The starting design was a 68-residue minibinder that laid its second and third helices against a helix of a pyrin domain-containing protein from Cyprinidae. All structures and binding outcomes described here were predicted by computation, and none was measured in an experiment.

Target sequence: MASVKRLLYDTLDDLEEGKLKRFKSFLREDGPIPASVLGKADATDTVDQMLDCLGPESAVKITLDILKKMNQNQLAKCLEDKHTEVVLSFGSEKKHTEGNPVADIGLRLPLYS

Starting binder sequence: SRTMRVMRETARTLRRARAIRDDAQTSLAMSTFERLQRDIRAGEAGAFQRLKHFNRVLRRFYQRLKAQ

Folding the sequences together gives this model.
């Protein structure tokens, strides 16, 4: 969890100015996070929401998918390489990342309202 | 060449790791190795250094698998 969190923070911080808005736009389309929450979110908030709603493995997967859609291919490649190192060094985050993001998302959606 | 030697070592280590455990971790390692092979074939700058790093990470992973 902490290693994936740090990795995602670094990845979103490496987006050029203005690209975070576009990233959030794709995330709103593809993810379960309410648009009102994403509209206010900085990079750190966005990572925290992805991890809370999806868990670490799904958060990495959706981040990779979005970066590729944005033609941020070098950043996506860097994230893939670093994620592999984390997984091989510390193991993947257990069954949470493979199984049931939808069920967890329903129970773990943000409590900002 | 040195690149081909490291490539062969990496492939062997990955095959051995998969023989012990064929799961999400080894599938991810395989995908990463395939990407590195493509990057090396394309002559991408830094690809060999990335391959060497991956080889070290994979060997440590394999040693942990053997110890289980």
């Amino acid at each position: 969890m902490a290693s994936v969190k740090r990795l995602l923070y670094d990845t979103l911080d490496d987006l050029e100015e203005g690209k975070l808005k576009r990233f959030k736009s794709f995330l709103r389309e593809d993810g379960p996070i309410p648009a009102s929450v994403l509209g206010k979110a900085d990079a750190t908030d966005t990572v925290d929401q992805m991890l809370d709603c999806l868990g670490p493995e799904s958060a990495v997967k959706i981040t990779l998918d979005i970066l590729k859609k944005m033609n941020q291919n070098q950043l996506a490649k860097c994230l893939e390489d670093k994620h592999t190192e984390v997984v091989l060094s510390f193991g993947s985050e257990k069954k949470h990342t493979e199984g049931n993001p939808v069920a967890d998302i329903g129970l773990r959606l943000p409590l900002y309202s | 060449s040195r690149t081909m030697r490291v490539m062969r070592e990496t492939a062997r280590t990955l095959r051995r790791a998969r023989a012990i455990r064929d799961d999400a971790q080894t599938s991810l390692a395989m995908s990463t190795f395939e990407r590195l092979q493509r990057d090396i074939r394309a002559g991408e700058a830094g690809a060999f250094q990335r391959l060497k790093h991956f080889n070290r990470v994979l060997r440590r992973f394999y040693q942990r698998l053997k110890a289980q």

At one end of the site, binder D39 and E44 formed salt bridges with target K77, while binder R35 and R50 engaged the target's acidic E80 and D81. At the other, hydrophobic binder side chains covered target V87 and L88. Each round made replacements in the parent sequence, the best design up to that point.

## Round 1

A24S, A29P, R50K and R64Y came together. Binder A24 had grazed target E98, A29 had rested on L88, R50 had paired with D81, and R64 had hydrogen-bonded to the backbone of L88 and S89. Predicted affinity fell sharply, and no reliable pose emerged. Proline may have distorted the second helix, though its effect was not isolated.

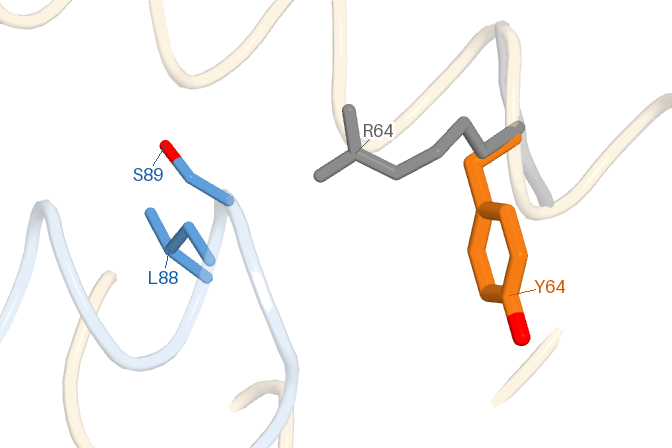
R64Y is overlaid on the parent pose, with the old side chain gray, the new one orange, and target L88 and S89 blue. Dashes in these pictures mark polar contacts in a single prediction; only those that persist from model to model count as bonds in the text.

## Round 2

D39Q, H53Y, V57K and R64Q replaced, respectively, a salt bridge to target K77, a hydrogen bond to E85, packing against E85 and L88, and backbone hydrogen bonds. The set was predicted to destabilize the complex greatly. The binder could not be placed with confidence, perhaps because polar anchors were removed while a charge was put beside target L88.

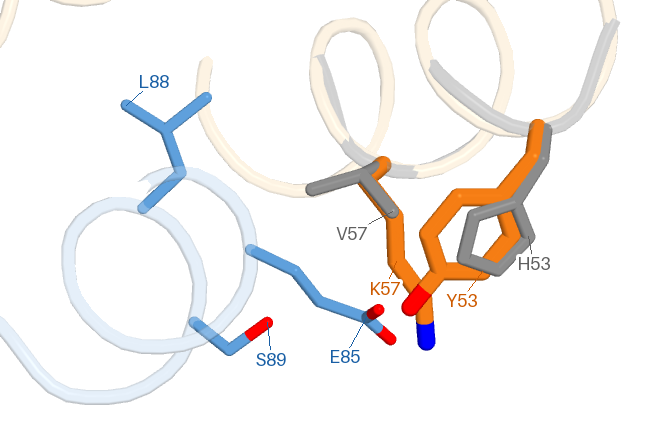
H53Y and V57K are overlaid on the parent pose near target E85, L88 and S89.

## Round 3

L28F enlarged a side chain that lay against target T84 and V87. Predicted affinity fell. The ring met target H83 and V87 but left T84, and binder R64 lost its hydrogen bond to target L88, suggesting that this interface accommodated the bulk only at a cost elsewhere.

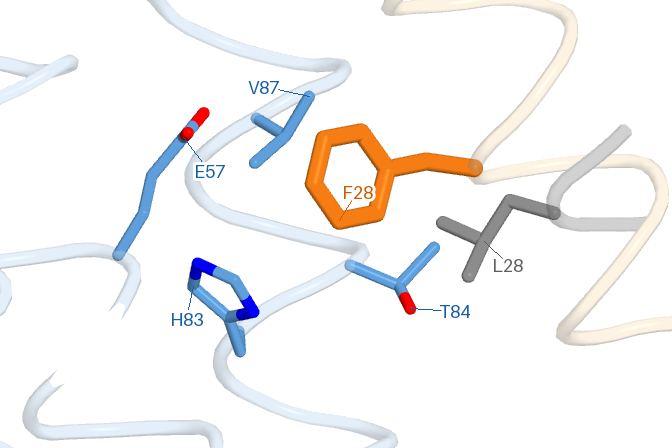
L28F is shown with target E57, H83, T84 and V87.

## Round 4

This round combined A24L, V57I, L58F and R64P. Binder A24 and L58 had only brushed target E98 and L88, respectively, whereas V57 and R64 engaged L88 more closely. A large drop in predicted affinity followed, with no dependable pose. Proline, which disrupts helices and cannot donate hydrogen bonds, was one plausible cause.

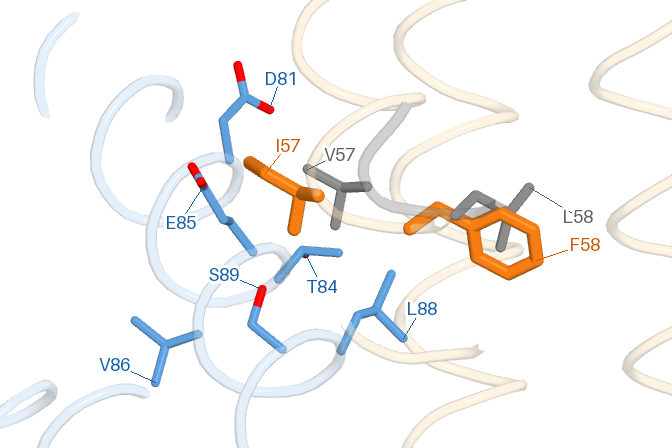
V57I and L58F are overlaid on the parent pose near target T84, E85 and L88.

## Round 5

L28F and V57L altered the binder's packing against target T84 and V87, and against E85 and L88. Together they were predicted to destabilize the complex severely. No trustworthy pose was available to explain why, and the starting design remained the parent sequence.

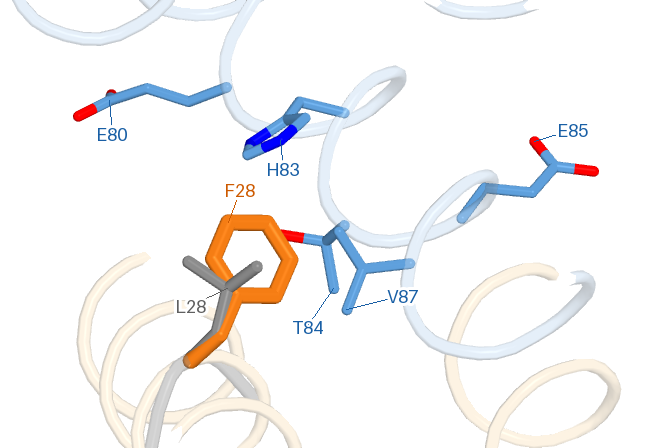
L28F is overlaid on the parent pose near target H83, T84 and V87.

## Round 6

R64A removed the side chain that hydrogen-bonded to the backbone of target L88 and S89. Predicted affinity declined. The binder shifted, bringing its A64 and F61 against target S92, but this packing apparently did not make up for arginine's hold on the end of the target helix.

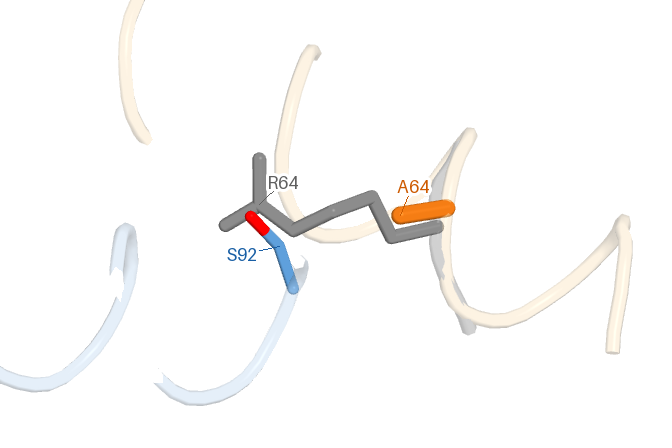
R64A appears beside target S92, with the old binder overlaid on the new pose.

## Round 7

F54L changed a residue in faint contact with target T84 and L88, while R64H replaced the arginine that held the target backbone. The pair was predicted to destabilize the complex. The pose was uncertain, although histidine may have been too short to preserve those hydrogen bonds.

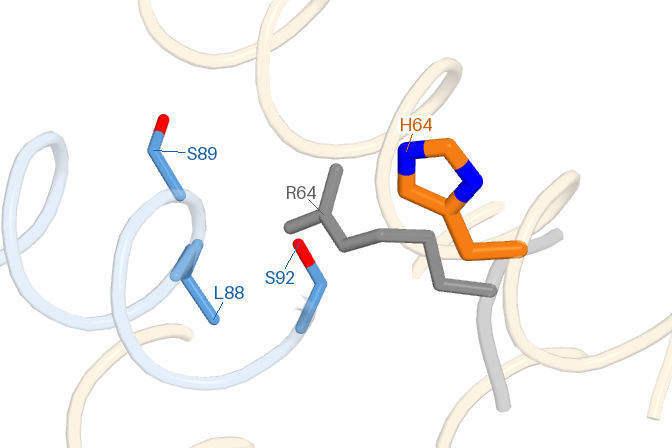
R64H is shown with target L88, S89 and S92.

## Round 8

D23S, T32H, H53F and V57L were introduced together. Binder D23, in a loop, had no persistent target contact; T32 had hydrogen-bonded to target T84 and H53 to E85, while V57 lay against E85 and L88. Predicted affinity rose, and the variant became the parent sequence.

In a shifted pose, binder H32 hydrogen-bonded to target E80 and D81 while still touching T84. Binder F53 skimmed target D81 and E85, L57 met E85, and R50 gained packing against K77. Histidine's reach to the acidic pair may have helped, but no single replacement could be credited.

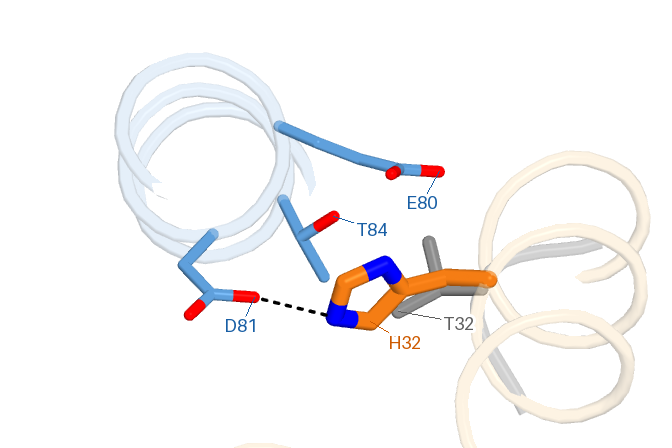
T32H appears with target E80, D81 and T84, with the old binder overlaid on the new pose.

## Round 9

R50K replaced the arginine that lay against target K77 and formed a salt bridge with D81. Predicted affinity fell steeply, leaving no reliable pose. Positive charge alone seemed insufficient, probably because lysine lacks arginine's reach and broad hydrogen-bonding group.

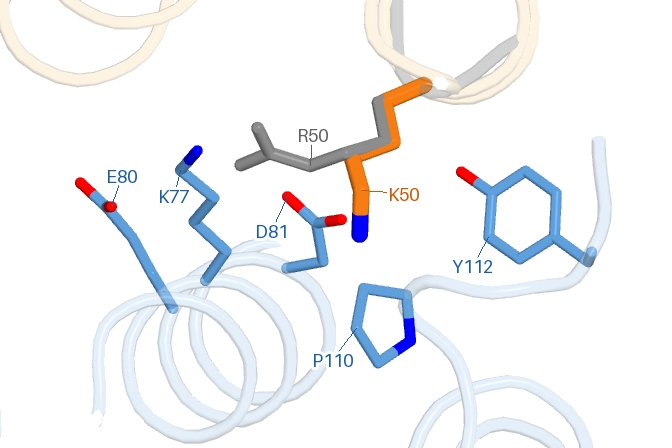
R50K is overlaid on the parent pose near target K77, E80 and D81.

## Round 10

Q49M changed a position without lasting target contact, and F61H changed a ring resting on target L88. The combination was predicted to destabilize the complex strongly. Placement was uncertain, but a polar ring would plausibly be a poorer partner for leucine.

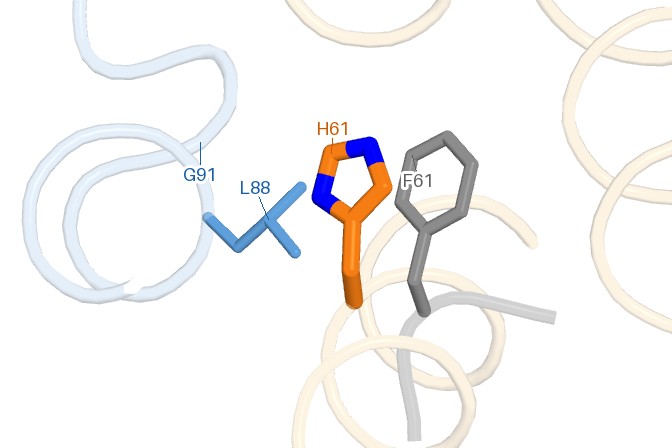
F61H is shown with target L88 and G91.

## Round 11

H32Y exchanged the histidine that hydrogen-bonded to target E80 and D81 and touched T84. Predicted affinity fell. Tyrosine kept those neighbours but hydrogen-bonded only to D81, and in the shifted pose binder R35 lost packing against E80. The weaker engagement of E80 may have outweighed new packing at target H83, L88 and E93.

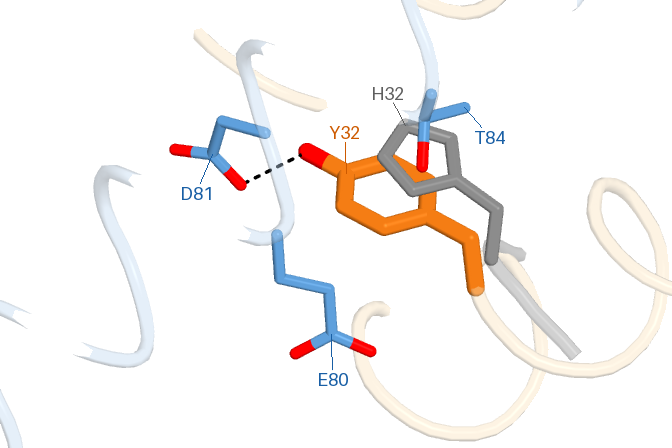
H32Y is shown with target E80, D81 and T84.

## Round 12

R35K and R50Y replaced the arginines paired with target E80 and D81, respectively. The fall in predicted affinity was large, and no credible pose was found. Tyrosine could not supply the salt bridge at position 50, though the shorter side chain at 35 may also have contributed.

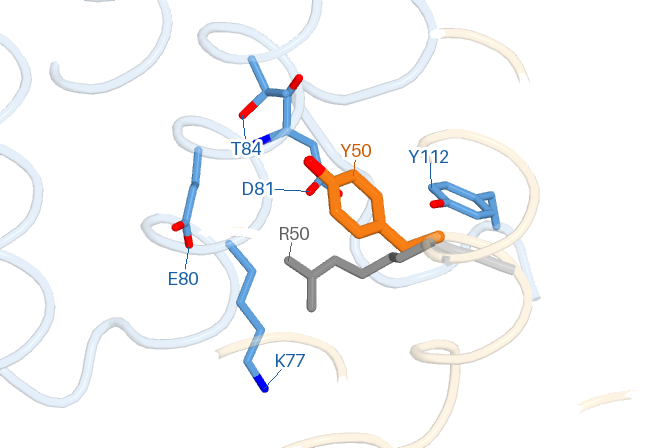
R50Y is overlaid on the parent pose near target K77, E80 and D81.

## Round 13

R50H alone changed the residue contacting target K77 and D81. It was predicted to destabilize the complex greatly. Histidine touched D81 without a salt bridge, and the pose shifted: binder H32 lost target E80 and binder L28 lost T84, although binder Q25 gained a hydrogen bond to the G91 backbone. Arginine therefore seemed to position the surrounding interface.

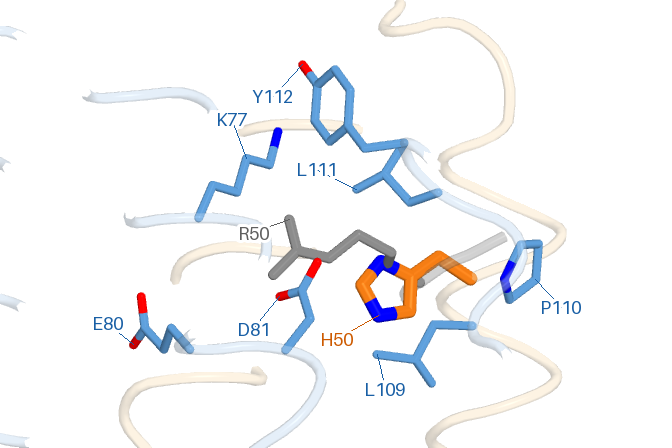
R50H is shown with target K77, E80, D81 and Y112.

## Round 14

H32Q and R50E altered the histidine hydrogen-bonded to target E80 and D81 and the arginine paired with D81. Predicted affinity dropped markedly, and the pose could not be established. Repulsion between the new glutamate and the target's acidic pair was a likely contributor.

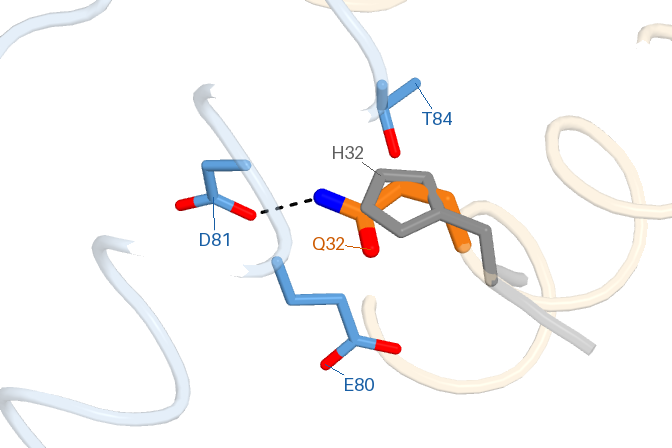
H32Q is shown with target E80, D81 and T84.

## Round 15

L36I changed a residue with no sustained target contact, and L57I changed one lying against target E85. The pair was predicted to stabilize the complex, and both entered the parent sequence. In the adjusted pose, binder I57 reached target L88 as well as E85. Binder R35 no longer sat near the like-charged target K68, while binder H32 lost its hydrogen bond to E80. Isoleucine's branching may have fitted position 57 better, although L36I could also have mattered.

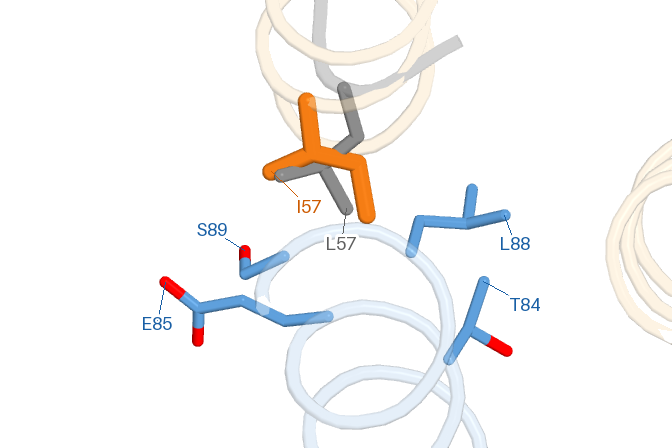
L57I is shown with target T84, E85, L88 and S89.

## Round 16

L28F was made in the updated parent sequence, where the leucine still lay against target T84 and V87. Predicted affinity rose, and the replacement was kept. As the pose shifted, the ring covered target H83, T84 and V87; binder H32 gained a hydrogen bond to T84, while binder Q25 lost packing against V87. Unlike in round 3, phenylalanine added H83 without surrendering T84, suggesting that the intervening replacements had changed how it fitted.

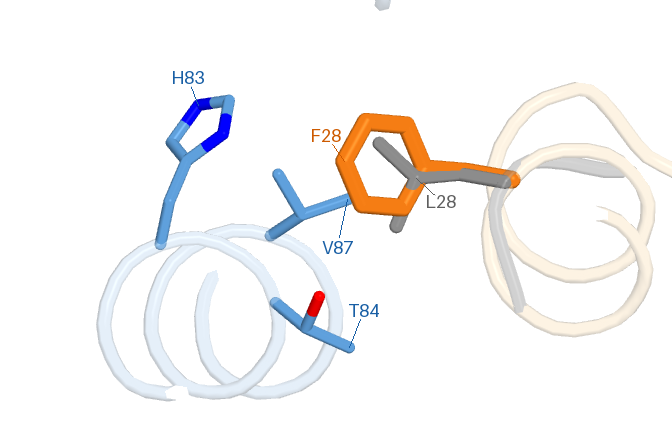
L28F appears with target H83, T84 and V87, with the old binder overlaid on the new pose.

## Round 17

F28R replaced the ring covering target H83, T84 and V87, and R60K changed a residue without consistent target contact. Predicted affinity fell. The binder moved, and its R28 formed a salt bridge with target E57, which probably did not repay the lost packing.

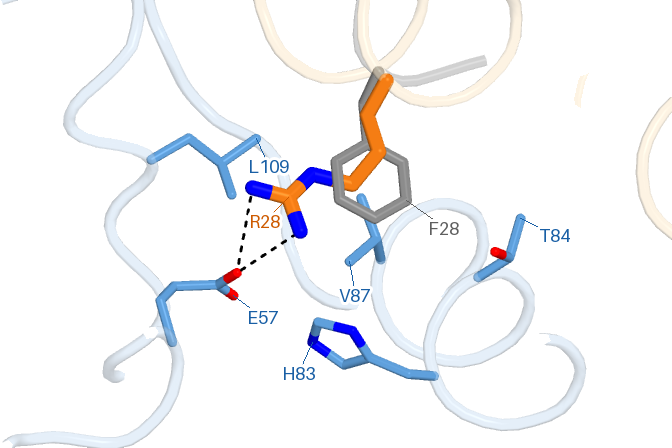
F28R is shown with target E57, H83, T84 and V87.

## The final design and its interface

The best design came from round 16 and carried D23S, L28F, T32H, L36I, H53F and V57I. Its predicted affinity was far above that of the start, and its interface was modelled with confidence.

Final binder sequence: SRTMRVMRETARTLRRARAIRDSAQTSFAMSHFERIQRDIRAGEAGAFQRLKFFNRILRRFYQRLKAQ

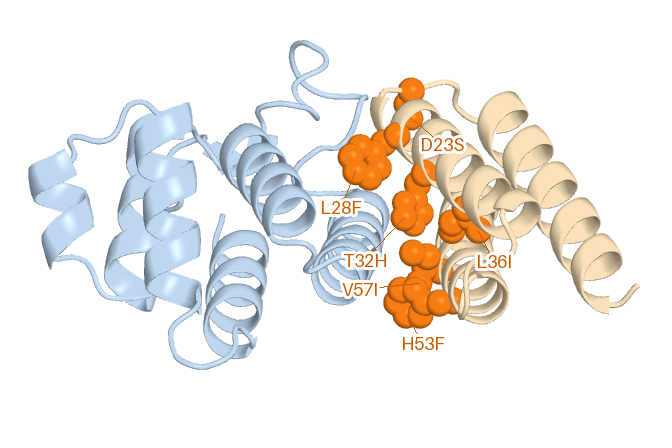
The whole final complex shows the target in pale blue and the binder in pale orange, with side chains that differ from the start as orange spheres.

At the charged end of the site, the predictions favored arginines at binder positions 35 and 50 against target E80 and D81, with histidine at 32 linking target D81 and T84. The evidence was clearest for R50, where neither lysine nor histidine sufficed. Binder D39 and E44 retained salt bridges to target K77, although neither was tested alone.

Further along, the predictions favored hydrophobic cover: binder F28 over target H83, T84 and V87, F53 and F54 along the middle of the target helix, and A29, I57 and F61 around target L88. Binder Q25 and R64 supplied hydrogen bonds to the target backbone. Shortening R64 was disfavored, as were combinations that put proline in the contacting helices or polar side chains in this hydrophobic patch. Added bulk depended on its surroundings, since phenylalanine at 28 was favored only after other binder positions had changed.